# Substitutions in a minibinder against a YhcH/YjgK/YiaL family protein

The target, a YhcH/YjgK/YiaL family protein from Atopobiaceae: MIFSSIKNLSENDFGQKYMACATEFLSTHNLDELPLGKTEIDGDNVFVNVMEIESVQPSEKDYEAHKIYADIHIVISGTESIAVAPLEQCVLKGKFDYDTDFGAYTNPGKETWVTLHAGDFMVTPPSDAHKPGCTLEKSDSKLKKAVMKVRVK

The starting design, a 90-residue minibinder: GTFEIKLKSNGEEFILRVEPLSRDRKTVTFRVELYRPKKGKERVIFRYNIEVPNSDDEDDDYDELFEKFKKIAAQHMGLPDLEILYPRRR

Folding the sequences together gives this model.
């Protein structure tokens, strides 16, 4: 997992073919100007989902992981707390959904939390399970976020 | 047109507002907004645009939309057992 300011994303390409496409798009576009929903940047190789959500308490969600894509989590407005753990510390719940590249996983014994603010990013490759869309505060939290999907396989 | 349906997960009721935004030969795009009635209708807890393949039958378009939305709710909102409740007549 990588966490930093979005301005430093190009320094953190982690050797992936399609990260250059993702960083170029982010340097030339304002994500707040994209429509809600999916925007294709390079077909199915690079795309971004923009959504408005109310964050939830950690107990309401499982960890998730993907096999084909790395995620770039970007906060457009509000705050988002994301838990992250090495995937081997988690156990798959049910079956992996290959149609959506998604698996739900158990909580690990030790949790690491990062709270993102507007202008922050987190990269979660397939080897890291994560629990996004959470708040560590007691009150509801409105959040506009982007999740950029970057093919790594 | 825009319509609303009732949903249920773990004993809690929600309202999903569905608004058609666009249609071309290949796709139909819907705005979906999810909210909790107990907190008031103005408290939208999820807003997203979903594309589905354009079919010859609008009922098939809605079926595809609801299947996609159920996956999104399970994956992103902590609502893994979302059940669609049909609106009461009248």
């Amino acid at each position: 997992m990588i966490f930093s300011s979005i301005k430093n994303l190009s320094e953190n390409d982690f050797g992936q073919k399609y990260m250059a496409c993702a960083t170029e798009f982010l340097s030339t576009h304002n994500l707040d100007e994209l429509p809600l929903g999916k925007t294709e940047i390079d077909g199915d190789n690079v795309f971004v989902n923009v959504m408005e959500i109310e964050s939830v308490q950690p107990s309401e969600k499982d960890y998730e992981a993907h096999k084909i894509y790395a995620d770039i989590h970007i906060v457009i407005s509000g705050t988002e707390s994301i838990a992250v753990a090495p995937l081997e510390q988690c156990v798959l719940k049910g079956k992996f959904d290959y149609d959506t590249d998604f698996g739900a996983y158990t909580n690990p014994g030790k949790e690491t939390w990062v709270t993102l603010h507007a202008g922050d990013f987190m990269v979660t490759p397939p080897s890291d399970a994560h629990k996004p869309g959470c708040t560590l505060e007691k009150s509801d939290s409105k959040l506009k976020k982007a999740v950029m999907k970057v093919r790594v396989k | 047109g825009t319509f609303e349906i009732k949903l249920k997960s773990n004993g809690e009721e929600f309202i999903l507002r569905v608004e058609p935004l666009s249609r071309d030969r290949k796709t139909v795009t819907f705005r979906v907004e999810l909210y909790r009635p107990k907190k008031g209708k103005e408290r939208v807890i999820f807003r997203y645009n979903i594309e589905v393949p354009n079919s010859d039958d609008e009922d098939d378009d809605y079926d595809e939309l609801f299947e996609k939305f159920k996956k999104i709710a399970a994956q992103h909102m902590g609502l893994p057992d979302l059940e669609i409740l049909y609106p009461r007549r009248r």

The binder's fourth strand pairs with the target at Glu52 and Glu54, laying side chains over target Leu36, Gly37, Met51 and Ile53. Its first helix reaches target Thr100 and Phe102.

All structures and binding changes here are computed, not measured. Substitutions are always in the binder, and each mutant is built on and compared with the best design so far.

## Arg31 to Leu, Arg43 to Tyr, Ile45 to Leu, Tyr48 to Ile

This mutant brings a large predicted loss, and the model cannot place it reliably. Previously, Arg31 on the third strand touched target Leu36, and loop residue Arg43 formed salt bridges with target Glu54 and Asp140. On the pairing strand, Ile45 lay against target Glu54, while Tyr48 covered target Gly37, Val50 and Met51. Any of these changes could be responsible.

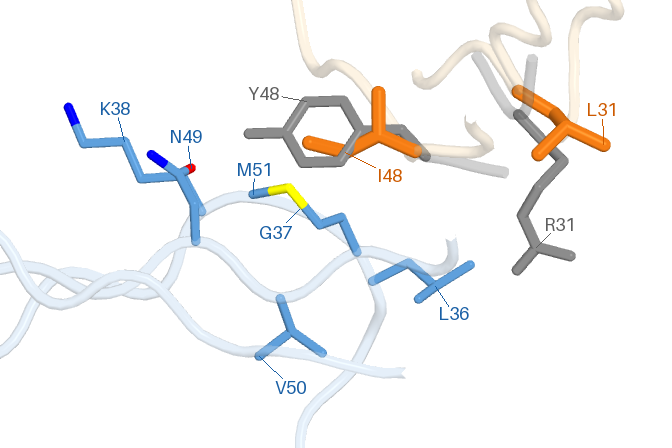
Tyr48 to Ile and Arg31 to Leu near target Leu36, Gly37 and Met51, with old side chains gray, new ones orange and target residues blue. Here and below, any dashes link polar atoms that lie close in one sampled model; a bond that most other predictions lack is treated as absent in the text.

## Lys39 to Glu, Ile45 to Leu, Arg47 to Met, Gly78 to Leu

These substitutions are predicted to weaken binding. Met47 keeps the strand's backbone hydrogen bond to target Glu52 but, being neutral, loses the salt bridge. Leu45 stops packing against target Glu54, and the binder shifts. Neither new loop residue, Glu39 or Leu78, makes lasting contact.

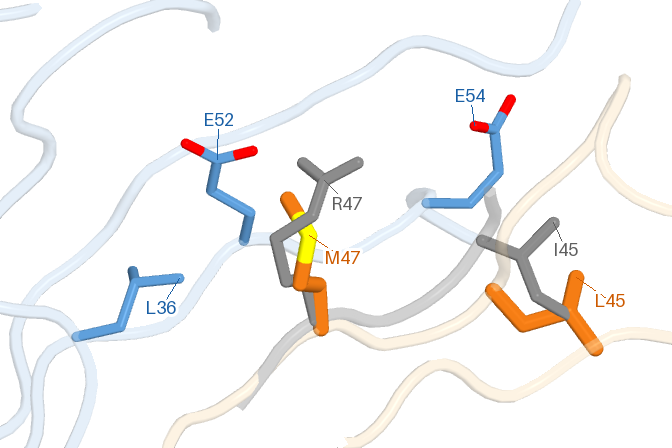
Arg47 to Met and Ile45 to Leu beside target Leu36, Glu52 and Glu54.

## Arg36 to Gly, Arg43 to Lys, Ile45 to Thr

The result is a predicted loss. Lys43 preserves the salt bridges to target Glu54 and Asp140, but the smaller Thr45 retains only its backbone bond to Glu54. Gly36 gives up a faint loop contact with that same glutamate, and the binder moves. Keeping the charge at 43 appears insufficient here.

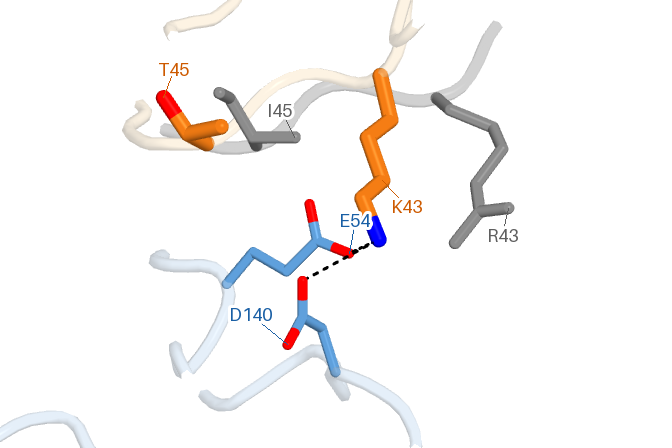
Arg43 to Lys and Ile45 to Thr beside target Glu54 and Asp140.

## Arg31 to His, Arg36 to Leu, Lys71 to Gly

This combination is predicted to destabilize the complex. Gly71 removes the helix's salt bridge to target Asp97, and glycine may also loosen the helix. His31 only grazes target Leu36, while the binder's new Leu36 finds no steady partner.

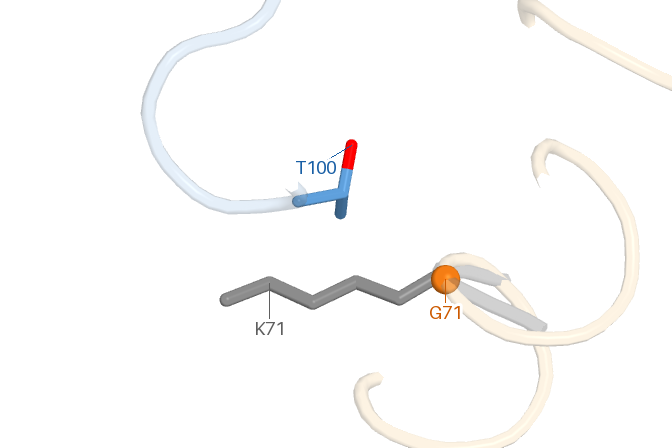
Lys71 to Gly near target Thr100, with the old binder laid onto the new pose.

## Arg31 to Gly, Lys39 to Arg, Phe46 to Tyr, Arg47 to His

A large predicted loss follows. His47 replaces the salt bridge to target Glu52 with a hydrogen bond, Gly31 loses target Leu36, and Arg39 stays clear. Tyr46 still rests on target Met51 and Ile53, though its hydroxyl may suit that nonpolar patch poorly.

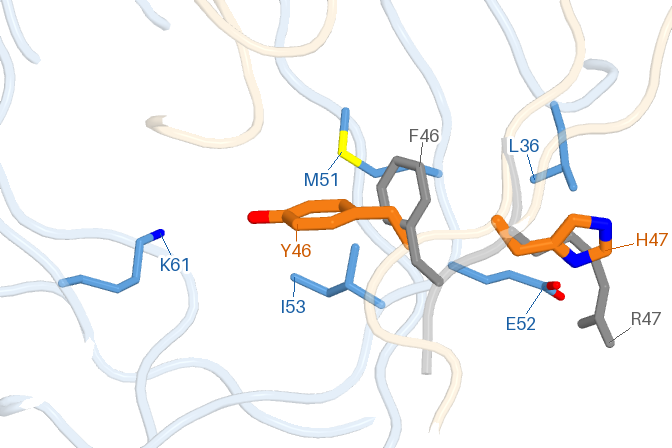
Arg47 to His and Phe46 to Tyr near target Leu36, Met51, Glu52 and Ile53.

## Arg47 to Lys, Ala74 to Thr, His76 to Tyr

This mutant gives a predicted gain and becomes the best design so far, with all three substitutions carried forward. Lys47 reproduces arginine's contacts with target Leu36 and Glu52. In the helix, Thr74 reaches target Thr100 and Phe102, where alanine made no steady contact.

His76 had a backbone hydrogen bond to target Lys61. Tyr76 instead hydrogen-bonds to target Asn49 and packs against it and target Met51, Val147 and Lys149. Broader helix packing plausibly outweighs the polar contacts lost elsewhere, including Lys71's bridge to target Asp97.

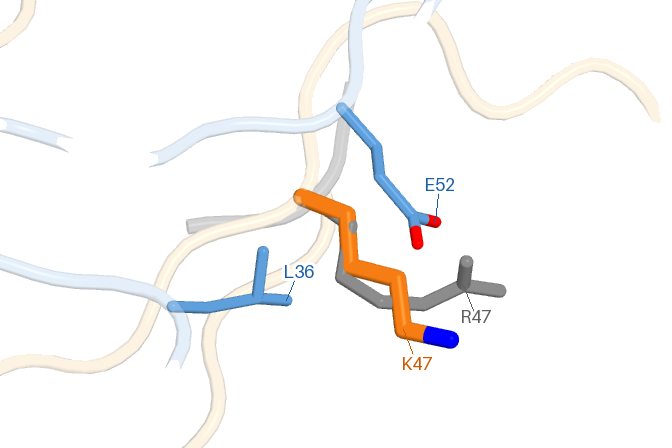
Arg47 to Lys beside target Leu36 and Glu52.

## Asn49 to Ala, Thr74 to Ile, Tyr76 to His, Pro87 to Ser

Binding is predicted to weaken. His76 keeps only target Met51 from tyrosine's partners, and Ile74 keeps target Phe102 but loses Thr100. On the pairing strand, Ala49 merely brushes target Leu36, where asparagine had packed. Ser87, on the fifth strand, makes no steady contact. Thinner packing overall may explain the loss.

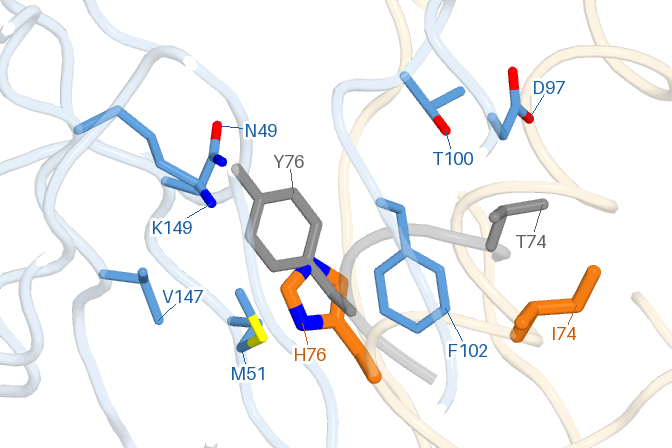
Tyr76 to His and Thr74 to Ile near target Asn49, Met51, Thr100 and Phe102.

## Phe46 to Trp, Lys47 to Leu, Tyr48 to Phe, Gln75 to Leu

The predicted loss is large, with no dependable binding arrangement. Trp46 adds bulk where phenylalanine met target Met51 and Ile53, and Leu47 removes the charge facing target Glu52. Phe48 and Leu75 lack the polar groups that probably made the hydrogen bonds to target Lys38, Asn49 and Thr100. These effects cannot be separated.

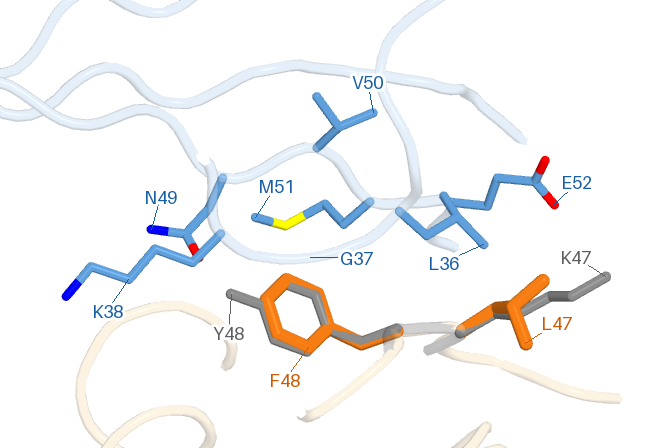
Tyr48 to Phe and Lys47 to Leu near target Leu36, Lys38, Asn49 and Glu52.

## Ser55 to Ala, Thr74 to Pro, Tyr76 to Phe

Predicted binding is essentially unchanged, and the mutant is not kept. Phe76 still packs against target Asn49 and Met51, without the hydrogen bond or the reach to Val147 and Lys149. Pro74 retains target Phe102, and loop position 55 stays out of contact. A six-membered ring at 76 may supply much of what matters.

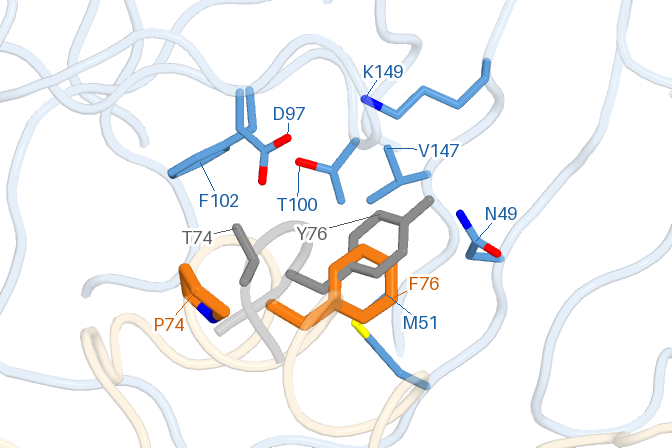
Tyr76 to Phe and Thr74 to Pro near target Asn49, Met51, Thr100 and Phe102.

## Ile45 to Tyr, Tyr48 to Asp, Thr74 to Leu

These changes are predicted to destabilize the complex severely, leaving its geometry uncertain. Asp48 puts a short, charged group where a ring covered target Gly37, Val50 and Met51, probably a poor exchange. Larger side chains at 45 and 74, formerly against target Glu54 and Phe102 respectively, could also contribute.

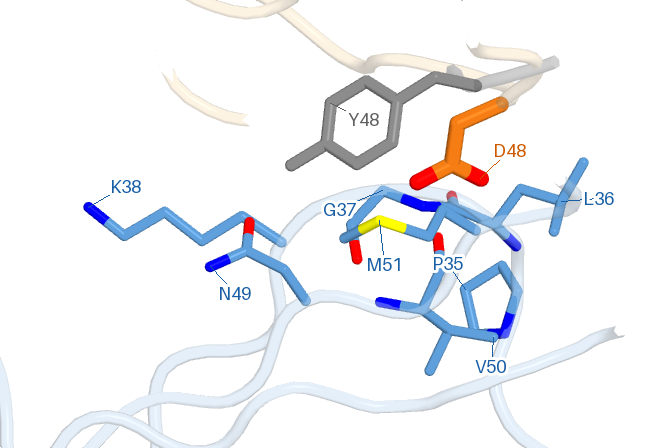
Tyr48 to Asp near target Gly37, Val50 and Met51, with the mutant laid onto the earlier design's pose.

## Arg43 to Pro, Lys47 to Glu, Lys71 to Glu

Here the model gives a large predicted loss. Pro43 abandons the salt bridge to target Glu54, and Glu47 sets a negative charge beside target Glu52, which likely repels it. Glu71 still touches target Thr100. This acidic edge of the target seems to prefer positive neighbors.

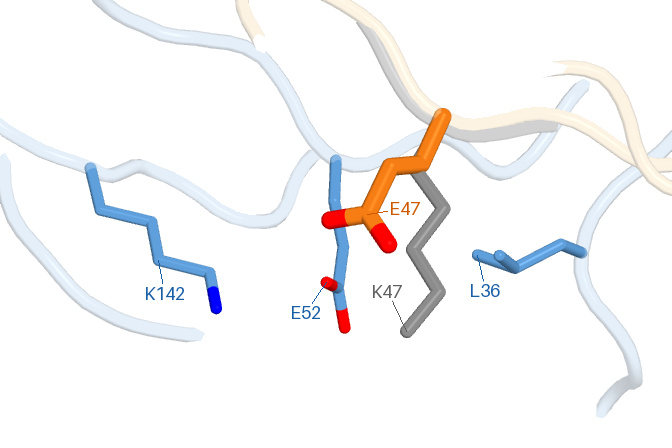
Lys47 to Glu near target Leu36, Glu52 and Lys142.

## Gln75 to Asn, Met77 to Leu, Pro80 to Thr, Pro87 to Ser

The mutant is predicted to strengthen binding, so all four substitutions pass into the best design so far. In the helix, the shorter Asn75 gives up packing on target Thr100 but keeps the hydrogen bond to its backbone and adds one to target Lys149. Leu77 lightly touches target Ile53, as methionine did, and now Lys61. Loop residue Thr80 newly grazes target Phe102, while Ser87 stays clear.

The added hydrogen bond may help, though nothing isolates it. Lys47 loses its salt bridge to target Glu52, so that bridge appears dispensable.

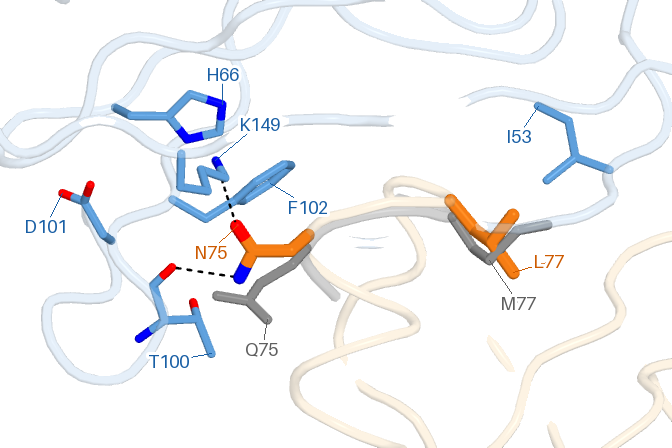
Gln75 to Asn and Met77 to Leu near target Ile53, Thr100 and Lys149.

## Arg43 to Ile, Val44 to Ala, Phe46 to Tyr, Leu77 to Gln

Binding is predicted to weaken sharply. Ile43 trades the salt bridge to target Glu54 for packing against target Lys142, and Tyr46 keeps target Ile53 but loses Met51. Ala44 and Gln77 remain marginal contacts. Binder Ile45 and Lys47 also lose their packing, suggesting a loosened strand.

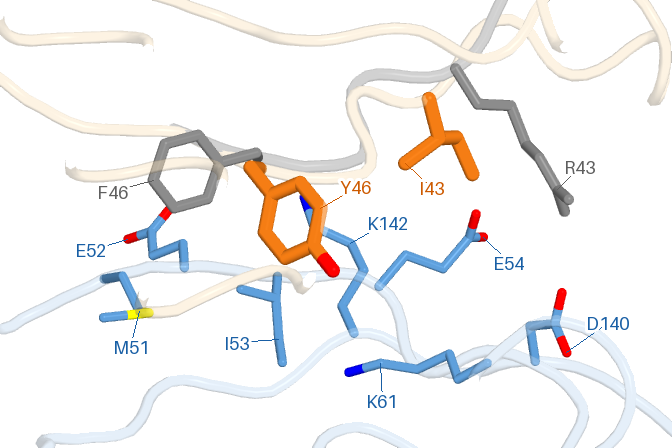
Phe46 to Tyr and Arg43 to Ile near target Met51, Ile53, Glu54 and Lys142.

## Glu12 to Lys, Lys38 to Val, Arg88 to Tyr

Predicted binding holds about steady, and these substitutions are set aside. Lys12, on the second strand, gains a salt bridge to target Glu60, and Lys47 recovers its bridge to target Glu52. Binder positions 38 and 88 remain out of contact. Exposed salt bridges may add little because water competes for the charges.

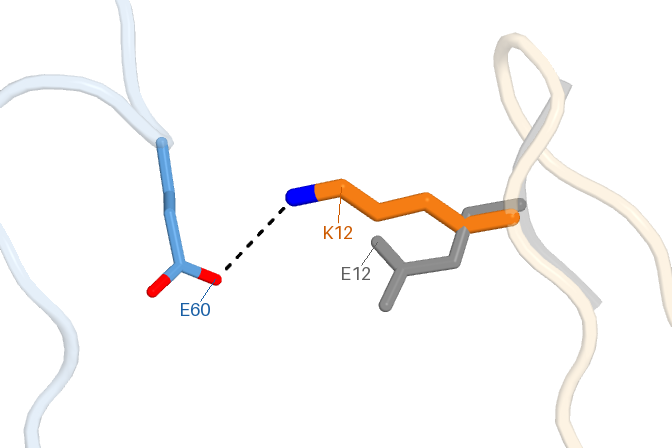
Glu12 to Lys beside target Glu60.

## Phe46 to Leu, Tyr48 to Leu, Asn49 to Glu, Lys71 to Ala

This set produces a large predicted loss. Leu46 reaches target Met51 but not Ile53. Leu48 keeps target Gly37 and Met51 while losing Val50 and the hydrogen bonds to Lys38 and Asn49. Glu49 still meets target Leu36, and Ala71 scarcely reaches target Thr100. Leucines probably cover this surface less fully than rings.

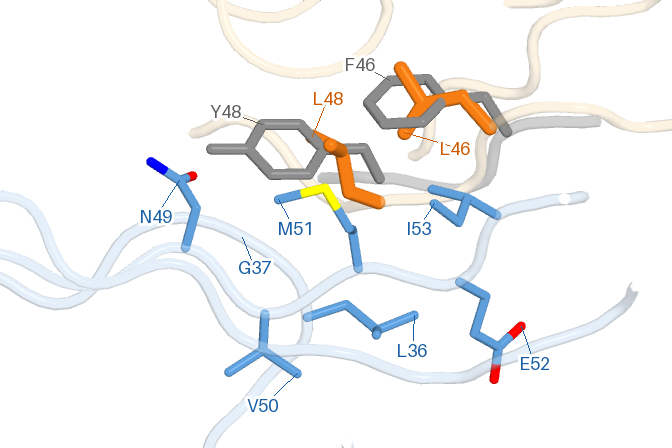
Tyr48 to Leu and Phe46 to Leu over target Gly37, Val50, Met51 and Ile53.

## The resulting design

The best design overall carries Lys47, Thr74, Asn75, Tyr76, Leu77, Thr80 and Ser87, and is predicted to bind more strongly than the start, with a confidently modelled interface.

Its sequence: GTFEIKLKSNGEEFILRVEPLSRDRKTVTFRVELYRPKKGKERVIFKYNIEVPNSDDEDDDYDELFEKFKKIATNYLGLTDLEILYSRRR

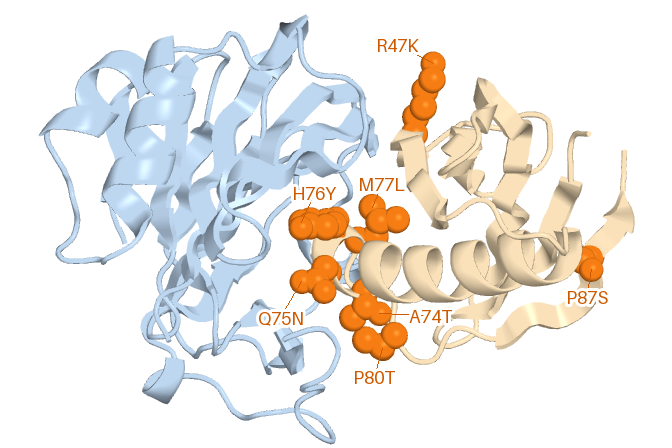
The final complex, with the target pale blue, the binder pale orange and side chains that differ from the start as orange spheres.

## What this target wants

Substitutions came in groups, so individual preferences are inferences. The predictions favor a strand paired with target Glu52 and Glu54, carrying Ile45, Phe46 over target Met51 and Ile53, and Tyr48 over target Gly37 and Val50. Every mutant replacing Phe46 or Tyr48 shows a large predicted loss, even with another aromatic.

Beside the target's glutamates, they favor Arg43 and a long, positive side chain at 47, although extra salt bridges bring no automatic gain. In the helix, they favor keeping Lys71, contact with target Phe102 from 74, a short amide at 75 linking target Thr100 and Lys149, and Tyr or Phe at 76 against target Met51.

The changes to avoid, on these predictions, are negative charge facing target Glu52, loss of the strand's rings and thinner helix packing.